# Fitting a minibinder along a phasin helix

A lone phenylalanine stands near one end of the binding site, the only aromatic side chain on this helical stretch of surface. It belongs to our target, a phasin domain-containing protein from Parvularcula. Facing it is a 93-residue helical minibinder.

The target sequence: MSTTRKTSTKSADSVNEAASTAQNFMNDGLERMTQGMSNVGAFGQENVEAMIESATTMAKGFEKIANENVEYAKKQMETGSDRFQSLTKARTPQEFFEAQSELLRNSMETQIGQVNKMSDMMIATARDAAQPLSKRYTAFIEMVQQSR

The starting binder: GIEEMIEEVRELADELEEALDNGDDNAEEILMKLPEGFMELAEELGQMIFQAFASGSVSAAKELIEDLKETLALYKRFNPLSKRLKAAIRASN

The predicted pose of the binder on its target:
Amino acid sequence: MSTTRKTSTKSADSVNEAASTAQNFMNDGLERMTQGMSNVGAFGQENVEAMIESATTMAKGFEKIANENVEYAKKQMETGSDRFQSLTKARTPQEFFEAQSELLRNSMETQIGQVNKMSDMMIATARDAAQPLSKRYTAFIEMVQQSR
Amino acid sequence: GIEEMIEEVRELADELEEALDNGDDNAEEILMKLPEGFMELAEELGQMIFQAFASGSVSAAKELIEDLKETLALYKRFNPLSKRLKAAIRASN
């Protein structure tokens, strides 16, 4: 219980840090793009197109992460049935303790792997979603410099 | 809310098309309001999409993305007409 909580807490902190980083990139890009939209027609169209591309990429990334978690949960349930059978084969309290300890270790290793995979997917999603907004920010700065 | 705003813009688009076909002077007033309305709606939708992602609601964000795509499509249909009408009015003066 406490070992699982500590591992889950560290995994949650890593995922939360990745999610916060992704949200910060999107927030900054969206804020800057919307500040530039009010003054130009064609420039505003390109900004809205970039917003759609970025938001679509973000939605697809979150769907991939959600689907990965569903598949992970399905695999854990399938593996849990097999692992439960190994517990029922224990004939002594020592065999039961050893089987339970092995299942806990394997579960922690699998969960750490899943958190790392989720963190990698979140970072990749944030990078890909931020790219169209970053291009529009550069275009906005160039426009302001040229309007001098 | 948003669905009503999009339908109002679509109804104005239909009125504009009819006014242009009939040569009604009201077309200029409609055309001058639509670009600013589109951009205000797009900005609000962008903020709502951001809030939907921040709250973890991907399904709400996807619905709002579709609304933003519809808004852009409407804006693109009227931008060339706005340029043509303004040019025609300037030439007639």

At the start, binder F53 on helix 2 and V58 on helix 3 rest against that phenylalanine, target F62. Helix 3 continues along the target, with binder K62 and K76 forming salt bridges to target E63 and E49, respectively.

Each trial alters the working design, meaning the best variant so far. All structures here are computed, and the effect of each edit is inferred from those models rather than measured.

## 1. S to N at position 92

Binder S92, at the end of helix 3, has no steady contact with the target. How does changing it to N affect affinity? It probably leaves it unchanged, according to the prediction.

N92 finds no lasting partner either, which may be why one small polar residue serves as well as another. The working design keeps S92.

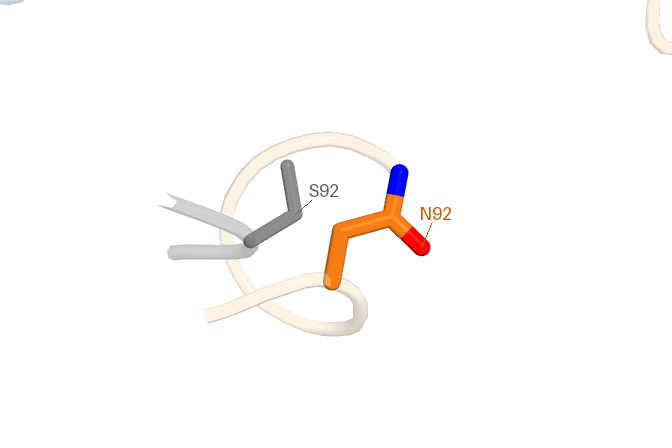
S to N at position 92, with the old binder laid onto the new pose: the old side chain is gray, the new one orange, and target residues, blue in these close-ups, are too distant to appear. Each close-up shows one of several predicted models, with close polar atoms joined by dashes; only those that persist from model to model count as bonds in the text.

## 2. L to Y at position 68

Binder L68, on helix 3, nestles against target V48, M51 and I52. Does Y in its place improve binding? No, predicted binding gets worse.

The variant cannot be placed reliably on the target, so its contacts are unknown. This greasy patch plausibly suits leucine better than a larger, rigid ring tipped with a hydroxyl. L68 stays.

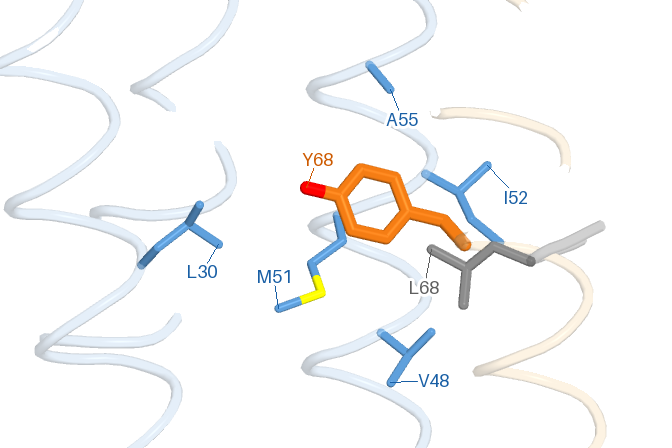
L to Y at position 68, with target L30, V48, M51, I52 and A55.

## 3. E to Q at position 43

Binder E43 sits on helix 2 without a regular partner on the target. Does the variant with Q here lose affinity? No, computed affinity is preserved.

Q43 leans on target T34, and binder F50 picks up target Q23 and M26. These added contacts bring no clear benefit, and the edit is not carried forward.

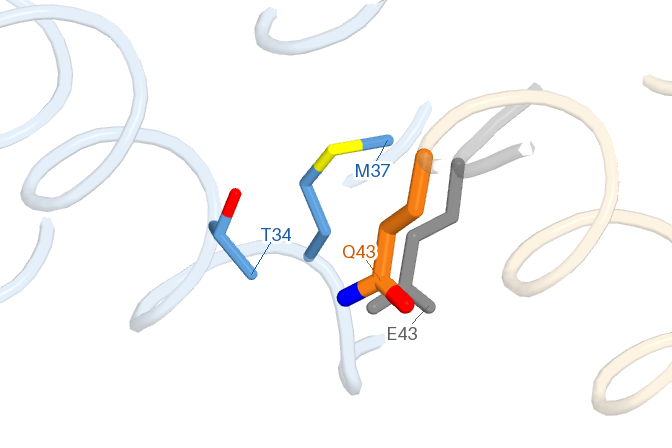
E to Q at position 43, with target T34 and M37.

## 4. Edits at positions 50, 68 and 79

This trial combines F to D at position 50, L to Y at position 68 and N to H at position 79. Binder F50, on helix 2, has no stable target contact. On helix 3, L68 meets target V48, M51 and I52, while N79 grazes target Q45. Do these edits loosen the binder's hold? Yes, the predicted hold is reduced.

No dependable pose emerges. Y68 was unfavorable alone and could account for the loss, but the effects of the other two edits cannot be separated out. None is kept.

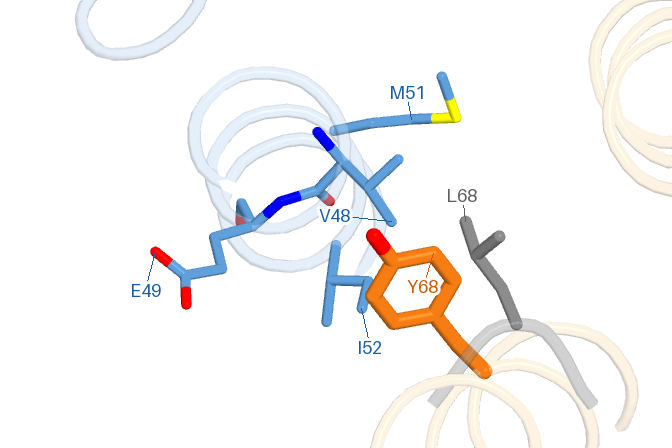
L to Y at position 68, laid onto the earlier pose, with target V48, E49, M51 and I52.

## 5. I to M at position 65

Binder I65, on helix 3, covers the small side chain of target A55. Is M an upgrade over the working design? No, it is a predicted downgrade.

The binding arrangement becomes uncertain. Methionine is also hydrophobic, so shape may be the issue: a long, flexible chain could fit over alanine less neatly than branched isoleucine. I65 remains.

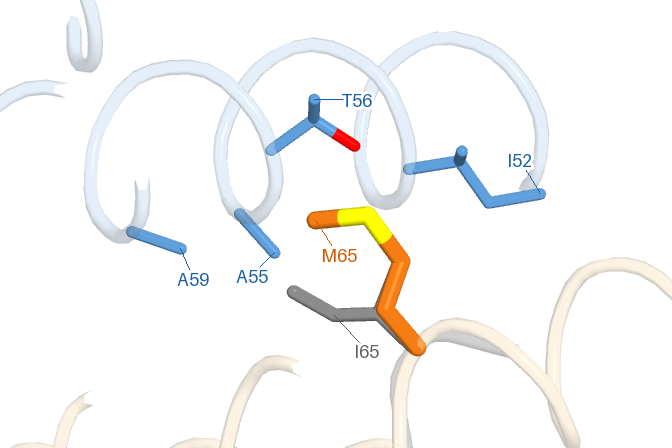
I to M at position 65, laid onto the earlier pose, with target I52, A55, T56 and A59.

## 6. L to R at position 68

Binder L68 still occupies the patch formed by target V48, M51 and I52. How does R here change affinity? The prediction is that it lowers it.

There is no trustworthy pose to inspect, but burying a charge among hydrocarbon groups is generally costly. With both R and Y ranking below L, the position seems to prefer a moderately sized, nonpolar residue. The leucine is retained.

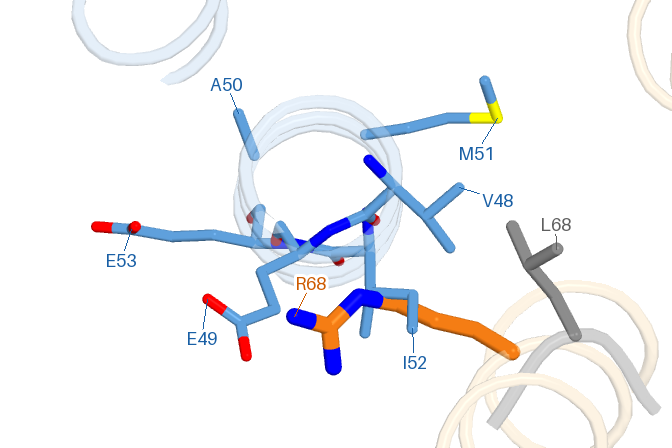
L to R at position 68, laid onto the earlier pose, with target V48, E49, A50, M51, I52 and E53.

## 7. I to Q at position 65

This edit puts a polar amide where binder I65 meets target A55. Does it improve binding? No, modelled binding is worse.

The variant has no well-defined placement. Glutamine and methionine differ in polarity, but both are longer and more flexible than isoleucine, suggesting that a compact shape matters here. The working design is unchanged.

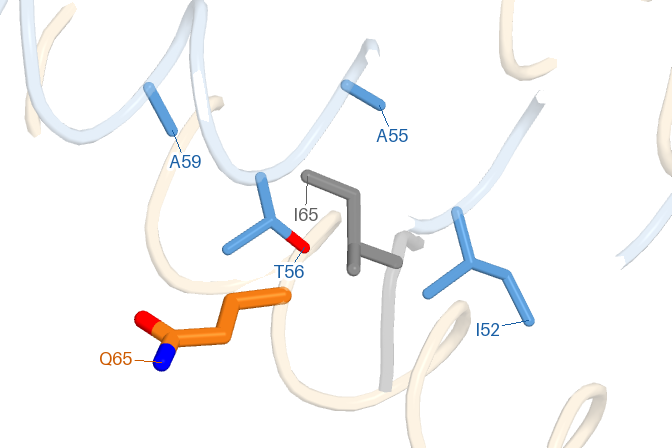
I to Q at position 65, laid onto the earlier pose, with target I52, A55, T56 and A59.

## 8. A to G at position 42

Binder A42, on helix 2, only brushes target V48 and M51. Does trimming it to G cost affinity? No, it brings a large gain in predicted affinity, and G42 enters the working design.

G42 just skims target M51, but the whole pose shifts. Binder I49 gains target M51, binder F53 trades target A55 and A59 for A126, and binder V58 trades target A59 for E63. Glycine usually destabilizes a helix, yet removing a methyl group here may let the binder settle more comfortably against the target.

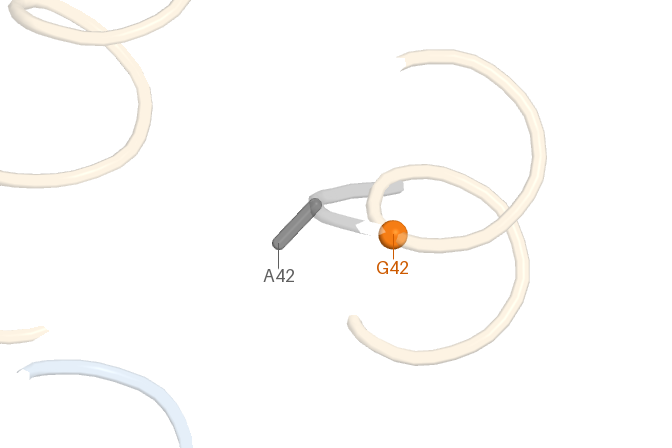
A to G at position 42, with the old binder laid onto the new pose and no target residue near enough to draw.

## 9. P to V at position 35

Binder P35, on helix 2, makes no consistent contact with the target. Does V here reduce how well the binder holds on? No, the computed hold is about the same.

Binder V35 and F78 both reach target V40, and binder N79 meets target G41. The new packing looks chemically sensible, and the contacts do not explain why it earns nothing. The working design keeps P35.

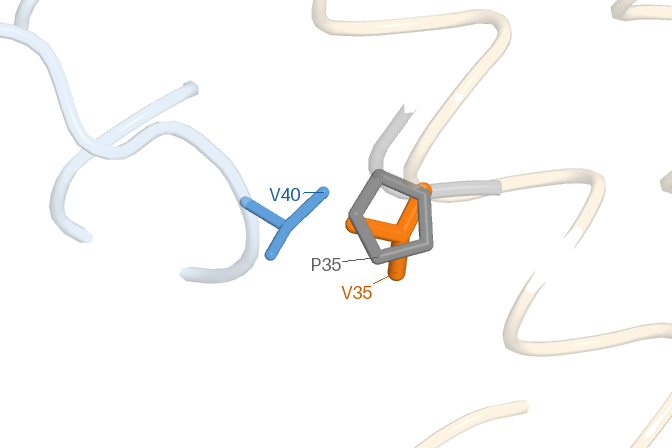
P to V at position 35, with the old binder laid onto the new pose, beside target V40.

## 10. F to K at position 78

In the working design, F78 on helix 3 has no steady target partner. Is K an upgrade? No, it is a large downgrade in predicted binding.

The variant cannot be positioned with confidence, and no lost contact explains the drop. The ring may support the binder's own fold, or lie close enough to nonpolar target surface that a charge is unwelcome. F78 stays.

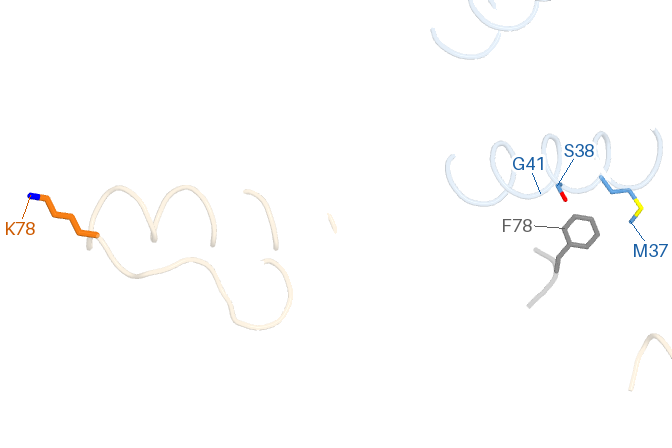
F to K at position 78, laid onto the earlier pose, with target M37, S38 and G41.

## 11. L to K at position 64

Binder L64, on helix 3, presses against target A55. What does K here do to affinity? It is predicted to lower it sharply.

The pose is left unresolved. Alanine offers nothing to balance a charge, so lysine probably spoils a hydrophobic contact without supplying a polar one. The edit is dropped.

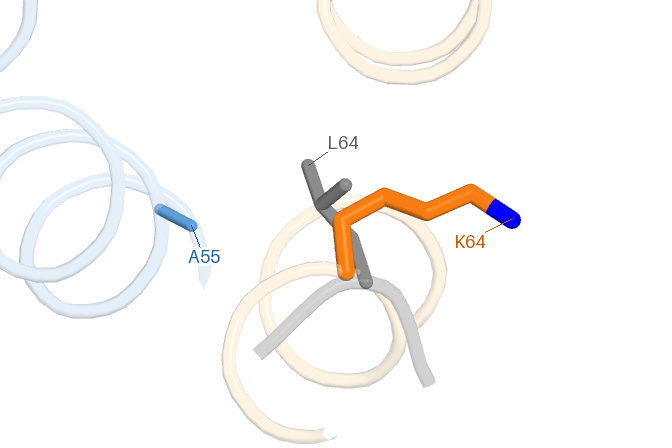
L to K at position 64, laid onto the earlier pose, with target A55.

## 12. Edits at positions 57, 62 and 89

Here the edits are S to A at position 57, K to E at position 62 and I to F at position 89. Binder S57, in a loop, lightly touches target F62. On helix 3, binder K62 forms a salt bridge with target E63, while binder I89 has no regular contact. Does the combination improve binding? No, predicted binding is far worse.

No reliable structure results. Turning a salt bridge into a pair of negative charges is a likely cause, although the trial does not isolate that edit. All three are set aside.

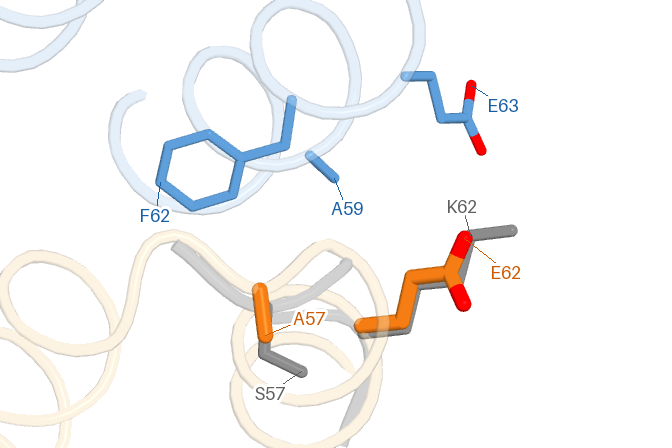
K to E at position 62 and S to A at position 57, laid onto the earlier pose, with target A59, F62 and E63.

## 13. Edits at positions 35, 38 and 47

This trial makes three edits on helix 2: P to V at position 35, F to L at position 38 and Q to E at position 47. None of the old residues touches the target steadily. Does the variant lose affinity? No, it gains predicted affinity, and all three edits join the working design.

V35 lies against target M37 and V40, while L38 and E47 have no lasting target contacts. As the pose shifts, binder M32 gains target M37, binder M39 gains target V40, and binder F53 returns to target A55 and leaves A126. Binder I49 also lets go of target M51, and binder A61 of target A59.

V35 alone was neutral in trial 9, so the gain appears to need at least one of the other edits. They may adjust how helix 2 sits, bringing its hydrophobic face onto the target.

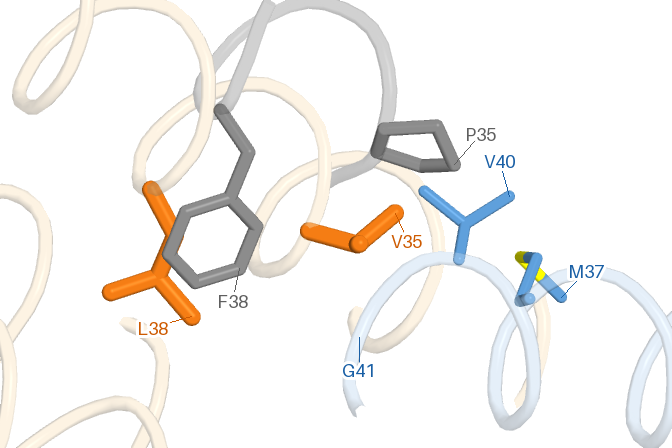
P to V at position 35 and F to L at position 38, with target M37, V40 and G41.

## 14. Y to I at position 75

Binder Y75, on helix 3, spreads across target G41, G44, Q45 and V48. Does I in its place weaken the hold? Yes, the modelled hold is greatly reduced.

The new contacts cannot be read with confidence. The target's glycines leave a shallow opening that a broad ring can cover, and isoleucine probably lacks the reach and flat shape to do so. Y75 is kept.

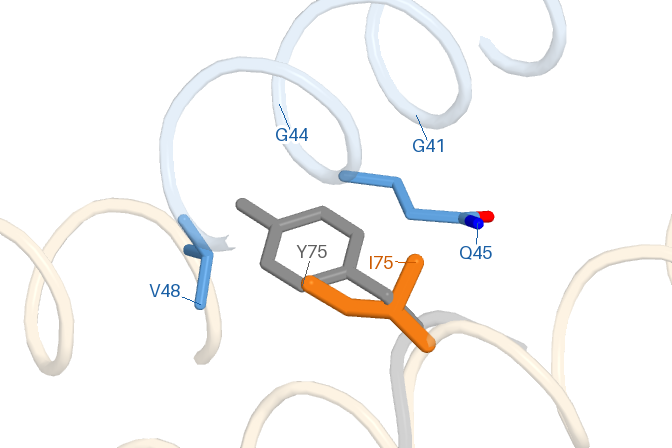
Y to I at position 75, laid onto the earlier pose, with target G41, G44, Q45 and V48.

## 15. Edits at positions 35, 72 and 86

The edits are V to P at position 35, L to K at position 72 and K to M at position 86. Binder V35 touches target M37 and V40. On helix 3, L72 rests on target Q45, E49 and I52, while K86 lies along target E31 and Q35, hydrogen bonding to the latter. Is this set an upgrade? No, it is a computed downgrade.

P35 loses the valine's contacts. K72 gains a salt bridge with target E49 and keeps I52 but leaves Q45, and M86 meets target E31 and T34 without the hydrogen bond. Elsewhere, binder M39 loses target V40, binder I49 regains target M51, and binder F53 moves from target A55 and A59 to M122 and A126.

The new salt bridge apparently cannot offset the losses, though no single edit can be blamed. The working design stands.

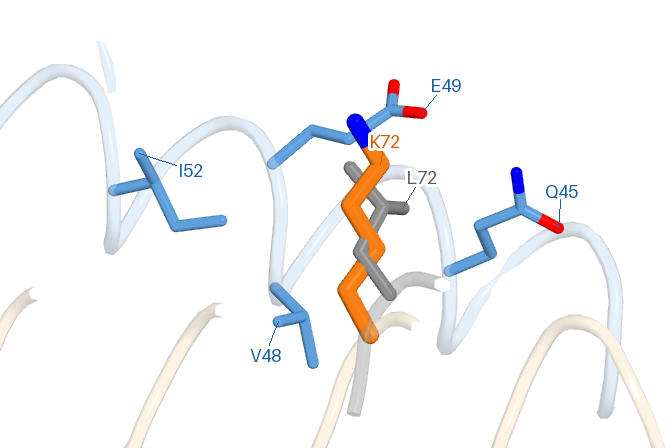
L to K at position 72, with target Q45, V48, E49 and I52.

## 16. Edits at positions 26, 28 and 63

This trial joins N to D at position 26, E to L at position 28 and E to K at position 63. Binder E28, on helix 2, grazes target L30, T34 and M37. Binder N26, in a loop, and binder E63, on helix 3, have no steady target partners. Do the edits improve binding? No, they are roughly neutral in the prediction.

L28 settles on target T34, while D26 and K63 remain unengaged. Binder M32 gains target M33 as binder V35 loses target M37, so small gains and losses may cancel. The edits are not adopted.

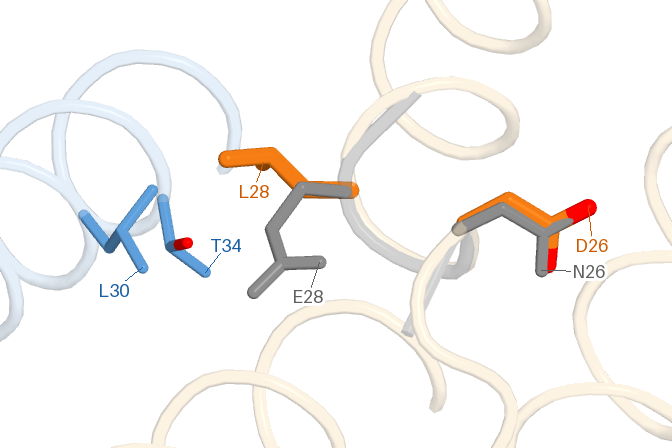
E to L at position 28 and N to D at position 26, with target L30 and T34.

## What this target wants from a binder

The best design overall comes from trial 13, with predicted binding far better than the start. It carries A to G at position 42, P to V at position 35, F to L at position 38 and Q to E at position 47.

Its sequence: GIEEMIEEVRELADELEEALDNGDDNAEEILMKLVEGLMELGEELGEMIFQAFASGSVSAAKELIEDLKETLALYKRFNPLSKRLKAAIRASN

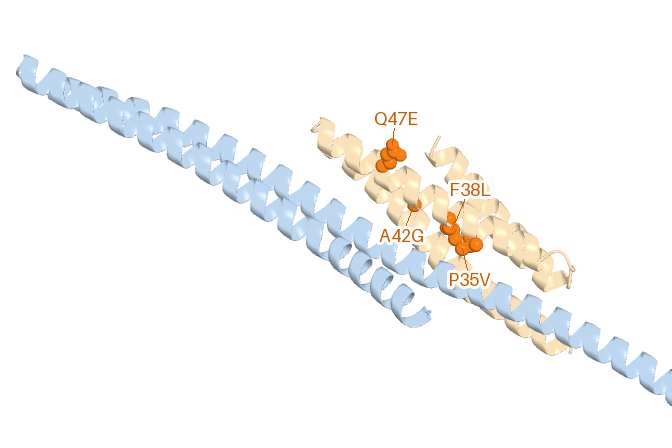
The whole final complex, with the target pale blue, the binder pale orange and side chains that differ from the start as orange spheres.

The predictions favor a long hydrophobic stripe, carried mostly by helix 3. Binder F53 and V58 gather around target A59 and F62, binder I49 and I65 cover target A55, and binder L68 and L72 share target I52. Compact aliphatic residues rank best among those tried at positions 64, 65 and 68. Aromatic rings are preferred at 75 and 78, where they lie over target G41 and its neighbors.

Polar contacts border that stripe in the model. Binder K62 and R90 pair with target E63 and E31, while binder N79, S82, K86 and N93 hydrogen bond to target Q45, S38, Q35 and N27, respectively. None of these positions was edited alone, so their individual worth is less certain.

On helix 2, the predictions favor glycine over alanine at position 42, and V35 in company with L38 and E47. In that setting, binder L31, M32, V35 and M39 together cover target M37 and V40.

The edits to avoid, going by the predictions, are positive charges at 64, 68 or 78, long flexible chains at 65, tyrosine at 68 and isoleucine in place of the ring at 75. More tentatively, they also argue against an acidic residue opposite target E63.